# A helical minibinder for an AraC family regulator

The target was an AraC family transcriptional regulator from Bacteroidota, or possibly one domain of it. Its binding site spanned strands and loops near the N-terminus and a patch near the C-terminus, mixing aromatic and charged side chains.

Target sequence: MKRYIQYDAFNIYSFEEETWPHPMHKHTYFEIIFIREGCGKHLINDNAFTYKKGDVFLLGPEDYHLFEIASKTSFTFIRFSESFVTGSSVGSGKGWTDMIGMLLNSPYQSGGSVIRTEEDKKQLYHLLEVLLYEYSNRHEYTYGLIMDHLLKVILSIIARNLSRQNHLVSSKSSRIVEEILLYIRQHIYTPEKLRMEVIATQFCFSKNYLSIFFKNQTGESLQQYILKYKLRQVENRLHYSNLTLSQIAHEFGFSDISHFSKIFRKYYGMSPKDFRGSIA

Starting minibinder, 92 residues: GLSREEVERFYRELKAVVEEALRRKGKSPRLPVFLLEIERRKALESGGSEEGIRWLLSMAHQAVFTQFDPEPQRQFRAVLRRVLERMREKRQ

In silico complex, binder last:
């Protein structure tokens, strides 16, 4: 499965097409998709969802998708890295960081439009119009601040709407998975605490049971999930720090810089050095 | 699949549109063109397969439509129409 790579931490990608121009793909970023006009099907992780004007989708880096356009569709994609929304100089409390972290990193964020009522669609589309206006004027000195707040408001409304739809985790198994994900997030900078035997002990599982349980609940290996999450944090370090590649590799527990670079290249299509150079 | 000559022609056209889209915004086209070149090679290696051509189109589409500039978008659509028509002819 090919992966699209984003050059910057935030952009807007907007177009109108009668035929979907992209193969099935994954990304290195999150995206909010607004269906401004048109109808058809959205294929997400092998599930088909009908879409219509006003529908909104939220996809993470590991979601793979394509559209089957039935009538000419106008799309707007808001694409962002986790660090763009969690790197905070503006009044972010621990509650905001936790809520957004759970929203963006939940493997259960599935299917369908995240907004179902006409009133909620109207609210998000008003915010989209403001966001597009500010994006068109991005040379203004207030642009960064306004865009940061607008995106945070949009994400907060999405999080609240998902909560209201009774898509709350109701099973004990789903709650245990969420606790494992939170533990990984809390200790992502402490690689010794992310060894499988340590995680297993933390949740009172055998190592073997933990592996089987996590894969059965999420469809993905826990080791792969941790690796991909580490790489997203590596990307954040490449964007927003002066740390050397060796320091970054050490921070996340990679055994040596050659191995680190090989893994990063596998996922990002280029070396960490080249990636940092391309951000300019 | 499309012939080698056809792939090279469509690549040159897409490259020109991408370069124009970035130039009009005062941006370097170096990285988008490098990525487009990778997709050109993969398309040729696949014998001009439909999948290879779609990846080439996809990369160019992203480079152009993130610039919010109607003129390169029109130029891209002109190329897209010809590519899609040619691929339809190959299916028949």

All structures were predicted, and every binding outcome was computed from them rather than measured. Each variant was built on the best design so far and compared with it. Target residues are identified as such; all others belong to the binder.

## Helices 3 and 4 along the target's strands

For Arg54Glu with Gln62Glu, both in helix 3, the model expected binding to fall. Arg54 had only grazed the target loop from Trp20 to Pro23, while Gln62 had rested against target Tyr4 and Tyr13 and hydrogen-bonded to target Arg79. The variant could not be placed reliably on the target, so its contacts were unknown, and neither swap could be blamed alone.

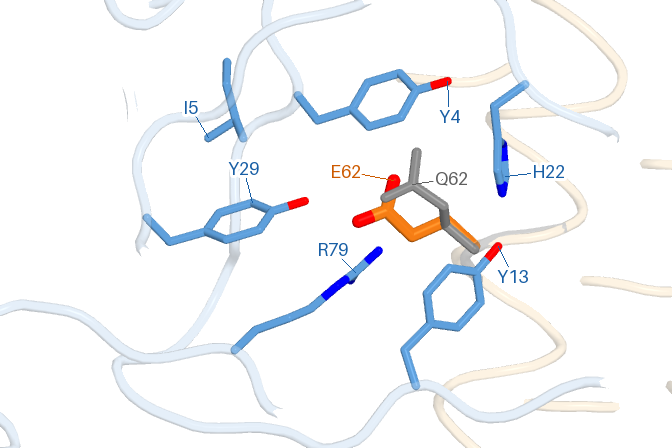
Gln62Glu overlaid on the earlier pose near target Tyr4, Tyr13 and Arg79, with the old side chain gray, the new one orange and target residues blue. In every panel, a dashed line is a polar contact in that particular model; the text follows the consensus of the predictions, so the two can differ.

Consider Leu80Arg, in helix 4. Relative to the starting design, predicted affinity was greatly raised. Leucine had made no lasting target contact, whereas arginine formed a salt bridge with target Glu17. That carboxylate already paired with the binder's Arg77, and another long, positive side chain probably reinforced the attraction. Arg80 was carried forward.

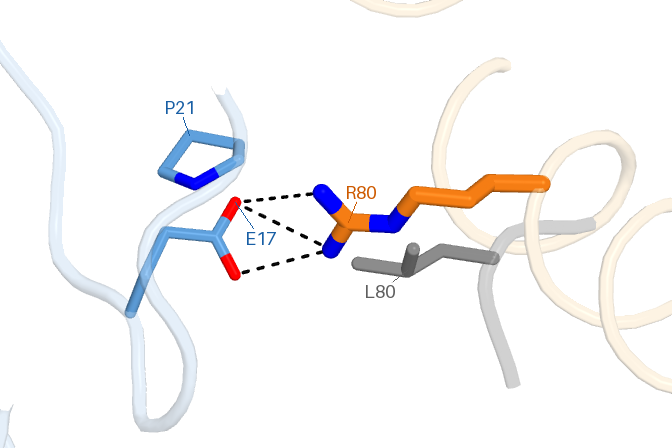
Leu80Arg beside target Glu17 and Pro21.

Edited by Phe65Leu and Arg80Pro, the binder was predicted to bind far less strongly. Phe65, in helix 3, had lain against target Tyr13 and Phe15, its backbone hydrogen-bonded to that of target Ser14. No dependable binding arrangement emerged for the variant. Leucine offers no aromatic face, while proline cannot form a salt bridge with target Glu17 and tends to disrupt helices, so either swap could have contributed.

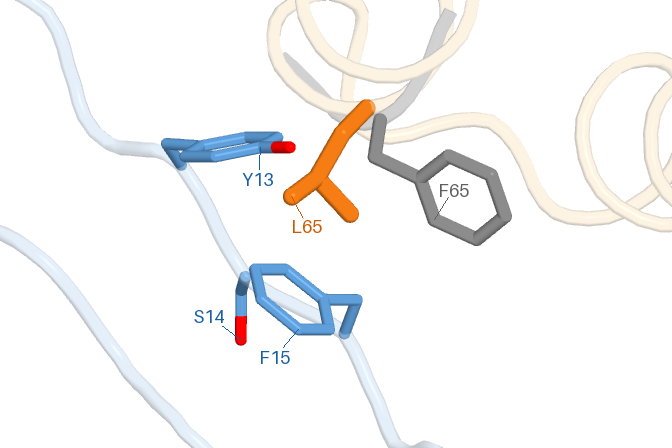
Phe65Leu overlaid on the earlier pose, with target Tyr13, Ser14 and Phe15.

Arg54Val, placed alone in the best design so far, seemed highly unfavorable to modelled binding. Arginine had merely brushed target His22 and Pro23, and valine settled against that proline, so the contacts did not explain the loss. The long, positive side chain may have mattered for longer-range electrostatics or for the stability of helix 3.

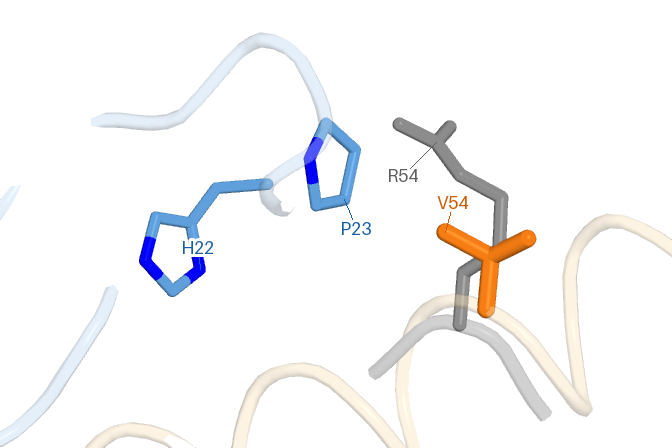
Arg54Val next to target His22 and Pro23.

When Arg54Leu and Thr66Glu were made in helix 3, the binder was expected to bind far worse. Leu54 scarcely reached target Pro23. Glu66 kept threonine's contact with target Tyr13 and added a salt bridge to target Arg79, while Phe34 lost its contact with target Met270. Removing Arg54 was again a plausible cause, although the swaps were not separated. A new salt bridge did not guarantee a better design.

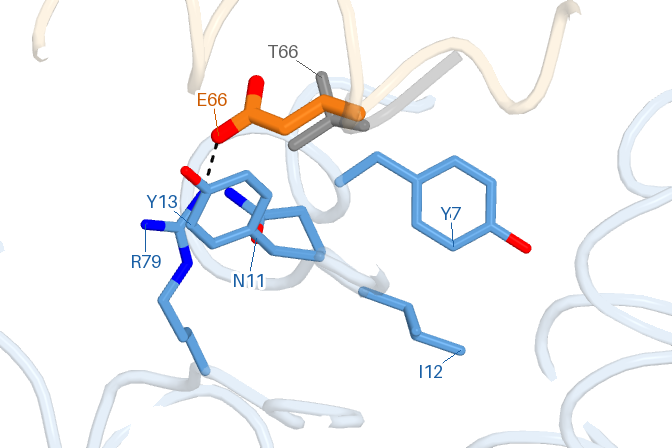
Thr66Glu among target Asn11, Tyr13 and Arg79.

For His61Glu, in helix 3, the model expected binding to fall sharply. Histidine had nestled among target Tyr13, Phe15, Pro21 and His22, hydrogen-bonding to target Tyr13 and Glu17. The variant's position on the target was uncertain, but a carboxylate probably suited this aromatic pocket and its neighboring acid poorly.

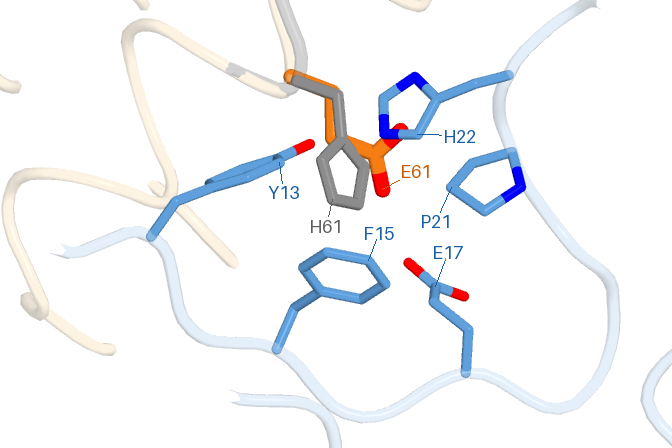
His61Glu overlaid on the earlier pose among target Tyr13, Phe15, Glu17 and His22.

## Helices 1 and 2 and the loop after helix 3

Consider Leu22Phe, Lys42Glu and Phe68Asn together: predicted affinity was raised. In helix 1, Phe22 reached target Tyr7, where leucine had made no stable contact. In helix 2, Glu42 turned a like-charge encounter with target Lys2 into a salt bridge. In the loop, Phe68 had leaned on target Ile12, Ser14, Leu132 and Tyr135; Asn68 instead hydrogen-bonded to the backbone of target Ile12 and Ser14 and touched target Tyr13. An amide suits an exposed strand backbone because it both donates and accepts hydrogen bonds.

Elsewhere, Lys27 left the like charge of target Arg138 and paired with target Asp8, while His61 lost its hydrogen bond to target Tyr13. No single swap could take the credit, and all three were carried forward.

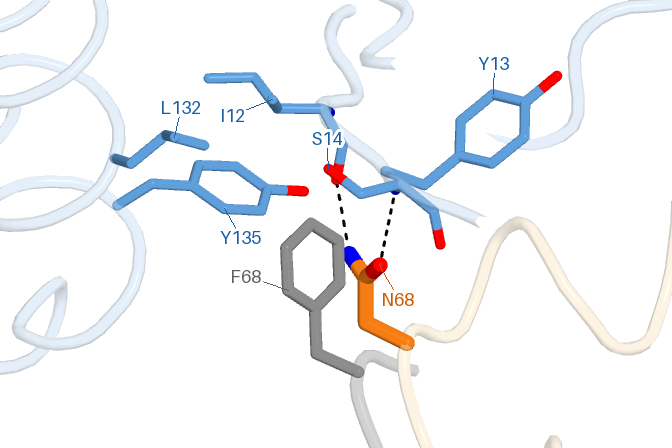
Phe68Asn with target Ile12, Tyr13, Ser14, Leu132 and Tyr135.

Edited by Ile38Met, in helix 2, the binder was predicted to bind about as strongly as before. Neither hydrophobic side chain engaged the target consistently, which probably explained the indifference. The swap was not kept.

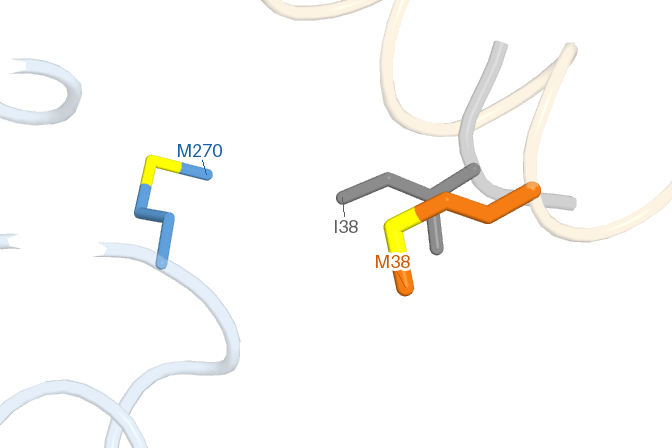
Ile38Met with target Met270.

Arg30Lys and Ile38Arg, placed together in helix 2, seemed favorable to computed binding. Arg30 had skimmed target Gly277 and Ser278, whereas Lys30 lay against that serine. Arg38 made glancing contact with target Tyr268 and Gly269, and Ser58 regained packing against target His22. A closer fit to the C-terminal patch may have helped, though the contribution of each swap was unresolved. Both were carried forward.

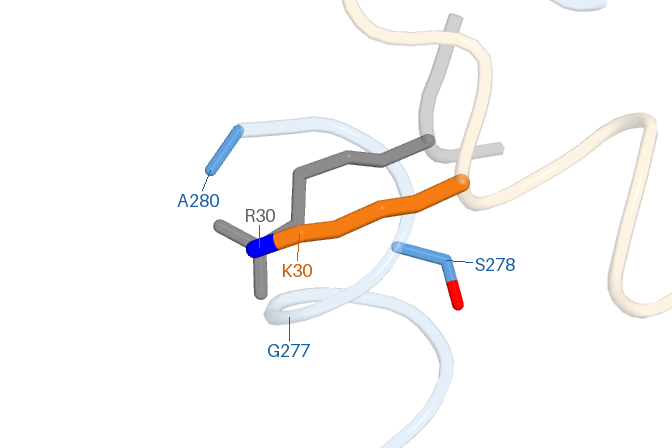
Arg30Lys near target Gly277, Ser278 and Ala280.

## The face of helix 3 and its neighbors

When His61Glu was made in this updated design, it was expected to bind far worse. Histidine had contacted target Phe15, Pro21 and His22 and hydrogen-bonded to target Glu17 and His22. Glutamate still touched target Pro21 and His22, but lost those hydrogen bonds and put its negative charge near target Glu17, supporting repulsion as an explanation. Asn68 also lost its bond to the backbone of target Ile12.

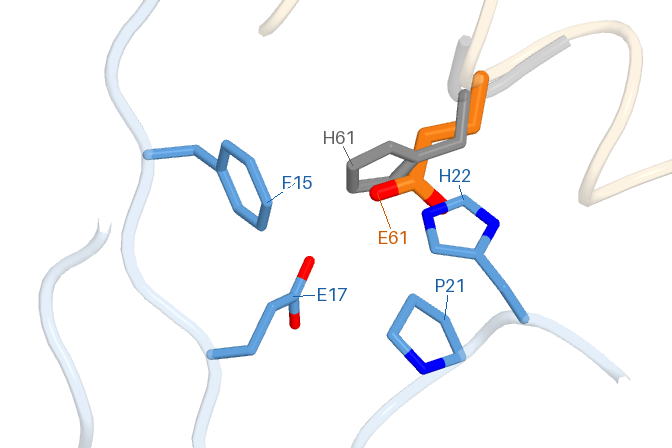
His61Glu among target Phe15, Glu17, Pro21 and His22.

For Thr66Phe, the model expected binding to fall. A backbone hydrogen bond to target Asn11 survived, but the ring exchanged threonine's contact with target Tyr13 for target Tyr7, Asp8 and Asn11. Leu35 came away from target Tyr7, and His61 lost its hydrogen bond to target His22. The added bulk apparently disturbed its neighbors.

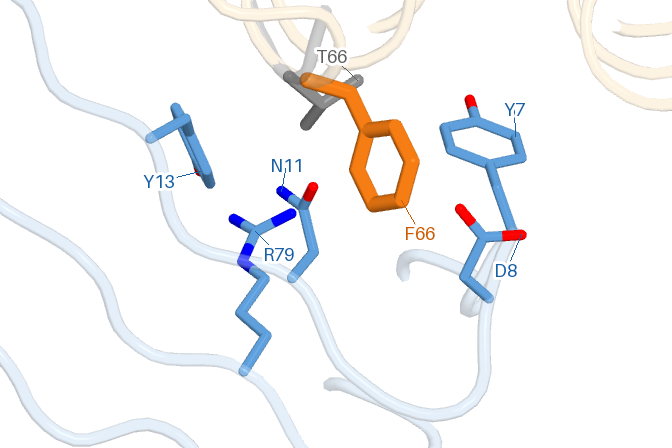
Thr66Phe with target Tyr7, Asp8, Asn11 and Tyr13.

Consider Gln62Asp: predicted affinity was neither appreciably raised nor lowered. Glutamine had hydrogen-bonded to target His22 and Arg79. The shorter aspartate stayed against target Tyr4 and formed a salt bridge with target Arg79, but no longer reached target His22. Ser58 and His61 also lost interactions with that histidine, as did Met59 with target Tyr4. Gain and losses seemingly cancelled, and Gln62 stayed.

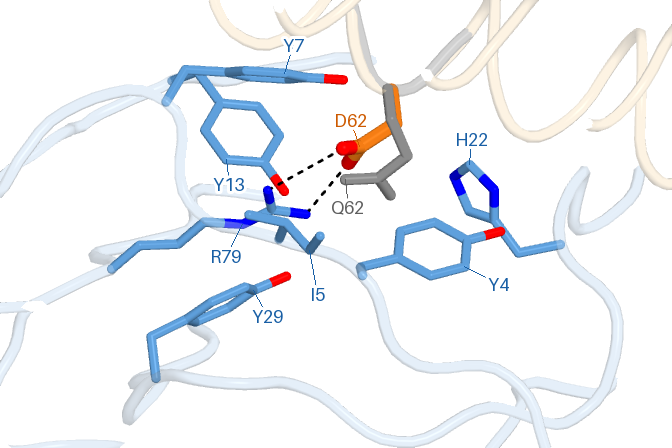
Gln62Asp near target Tyr4, His22 and Arg79.

Edited by Pro32Ser in helix 2 and Ser58Met in helix 3, the binder was predicted to bind far less strongly. Ser32 gave up proline's contact with target Tyr7. Met58 spread across target Tyr4, His22, Pro23 and His25, but lacked the hydroxyl that had hydrogen-bonded to the first two. Phe22, Lys27 and Lys30 also lost their respective contacts with target Tyr7, Asp8 and Ser278, suggesting that one or both swaps had shifted the binder.

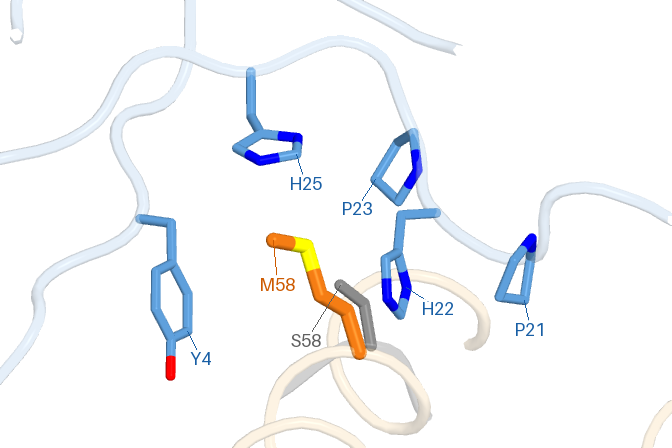
Ser58Met among target Tyr4, His22, Pro23 and His25.

## The loops and flanking helices

Asn68Trp, in the loop after helix 3, seemed unfavorable to modelled binding. Tryptophan covered target Ile12, Ser14, Leu132 and Tyr135, much as phenylalanine had. It kept the hydrogen bond to the backbone of target Ile12 but not that to target Ser14, and His61 and Gln62 traded hydrogen bonds with target His22 for contacts with target Tyr13. Satisfying the strand backbone appeared more useful here than covering extra surface.

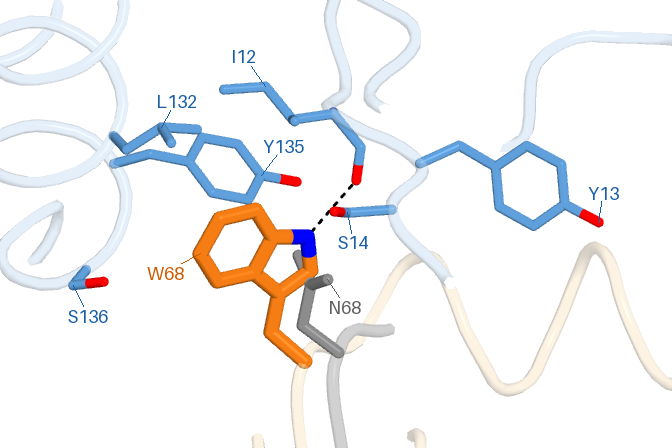
Asn68Trp with target Ile12, Ser14, Leu132 and Tyr135.

When Ser28Glu, Glu42Trp and Arg80Tyr were made, the binder was expected to bind worse. Loop residue Ser28 had lightly touched target Ser278 and Ala280, while glutamate found no regular partner. Trp42 only brushed target Lys2, and Tyr80 rested on target Pro21. Their predecessors' salt bridges to target Lys2 and Glu17 were gone, a plausible cause that this combined variant could not isolate.

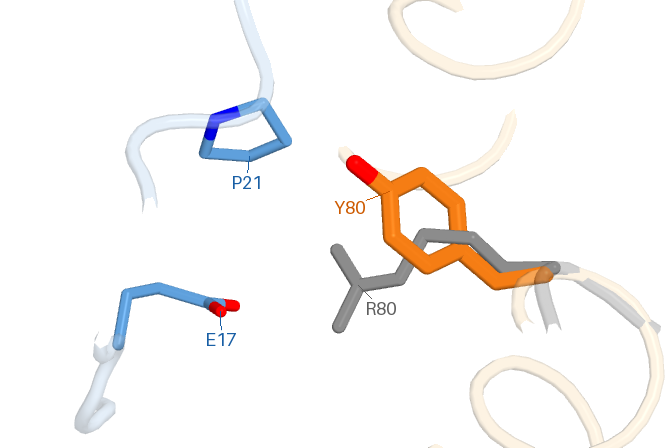
Arg80Tyr beside target Glu17 and Pro21.

## The whole interface

The best design overall carried Leu22Phe, Arg30Lys, Ile38Arg, Lys42Glu, Phe68Asn and Leu80Arg. It was predicted to bind far better than the start, and its interface was modelled with confidence.

Final sequence: GLSREEVERFYRELKAVVEEAFRRKGKSPKLPVFLLERERREALESGGSEEGIRWLLSMAHQAVFTQNDPEPQRQFRAVRRRVLERMREKRQ

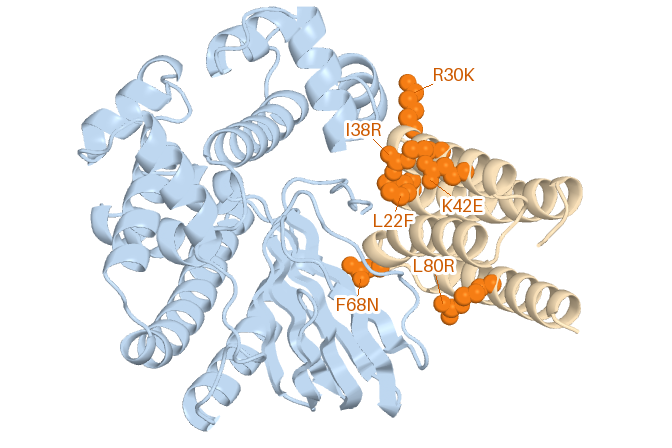
The final complex, with the target pale blue, the binder pale orange and side chains that differ from the start as orange spheres.

The predictions favored an interface centered on helix 3: a small hydroxyl at Ser58 for target Tyr4 and His22, histidine at 61 beside target Phe15 and Glu17, and glutamine or aspartate at 62 facing target Arg79. Aromatic Phe65 and compact Thr66 continued that face, followed by a small amide at 68 for the strand backbone. On the flanks, they favored complementary charges, most clearly Arg80 joining Arg77 at target Glu17. Support for Glu42 at target Lys2, Phe22 on target Tyr7, and Lys30 and Arg38 near the target's C-terminus came only from combined swaps.

The predictions argued against replacing Arg54 despite its faint contacts, placing an acid at 61, or putting large aromatics at 66 or 68. Less directly, they also disfavored bulk at 58 and giving up the flanking salt bridges.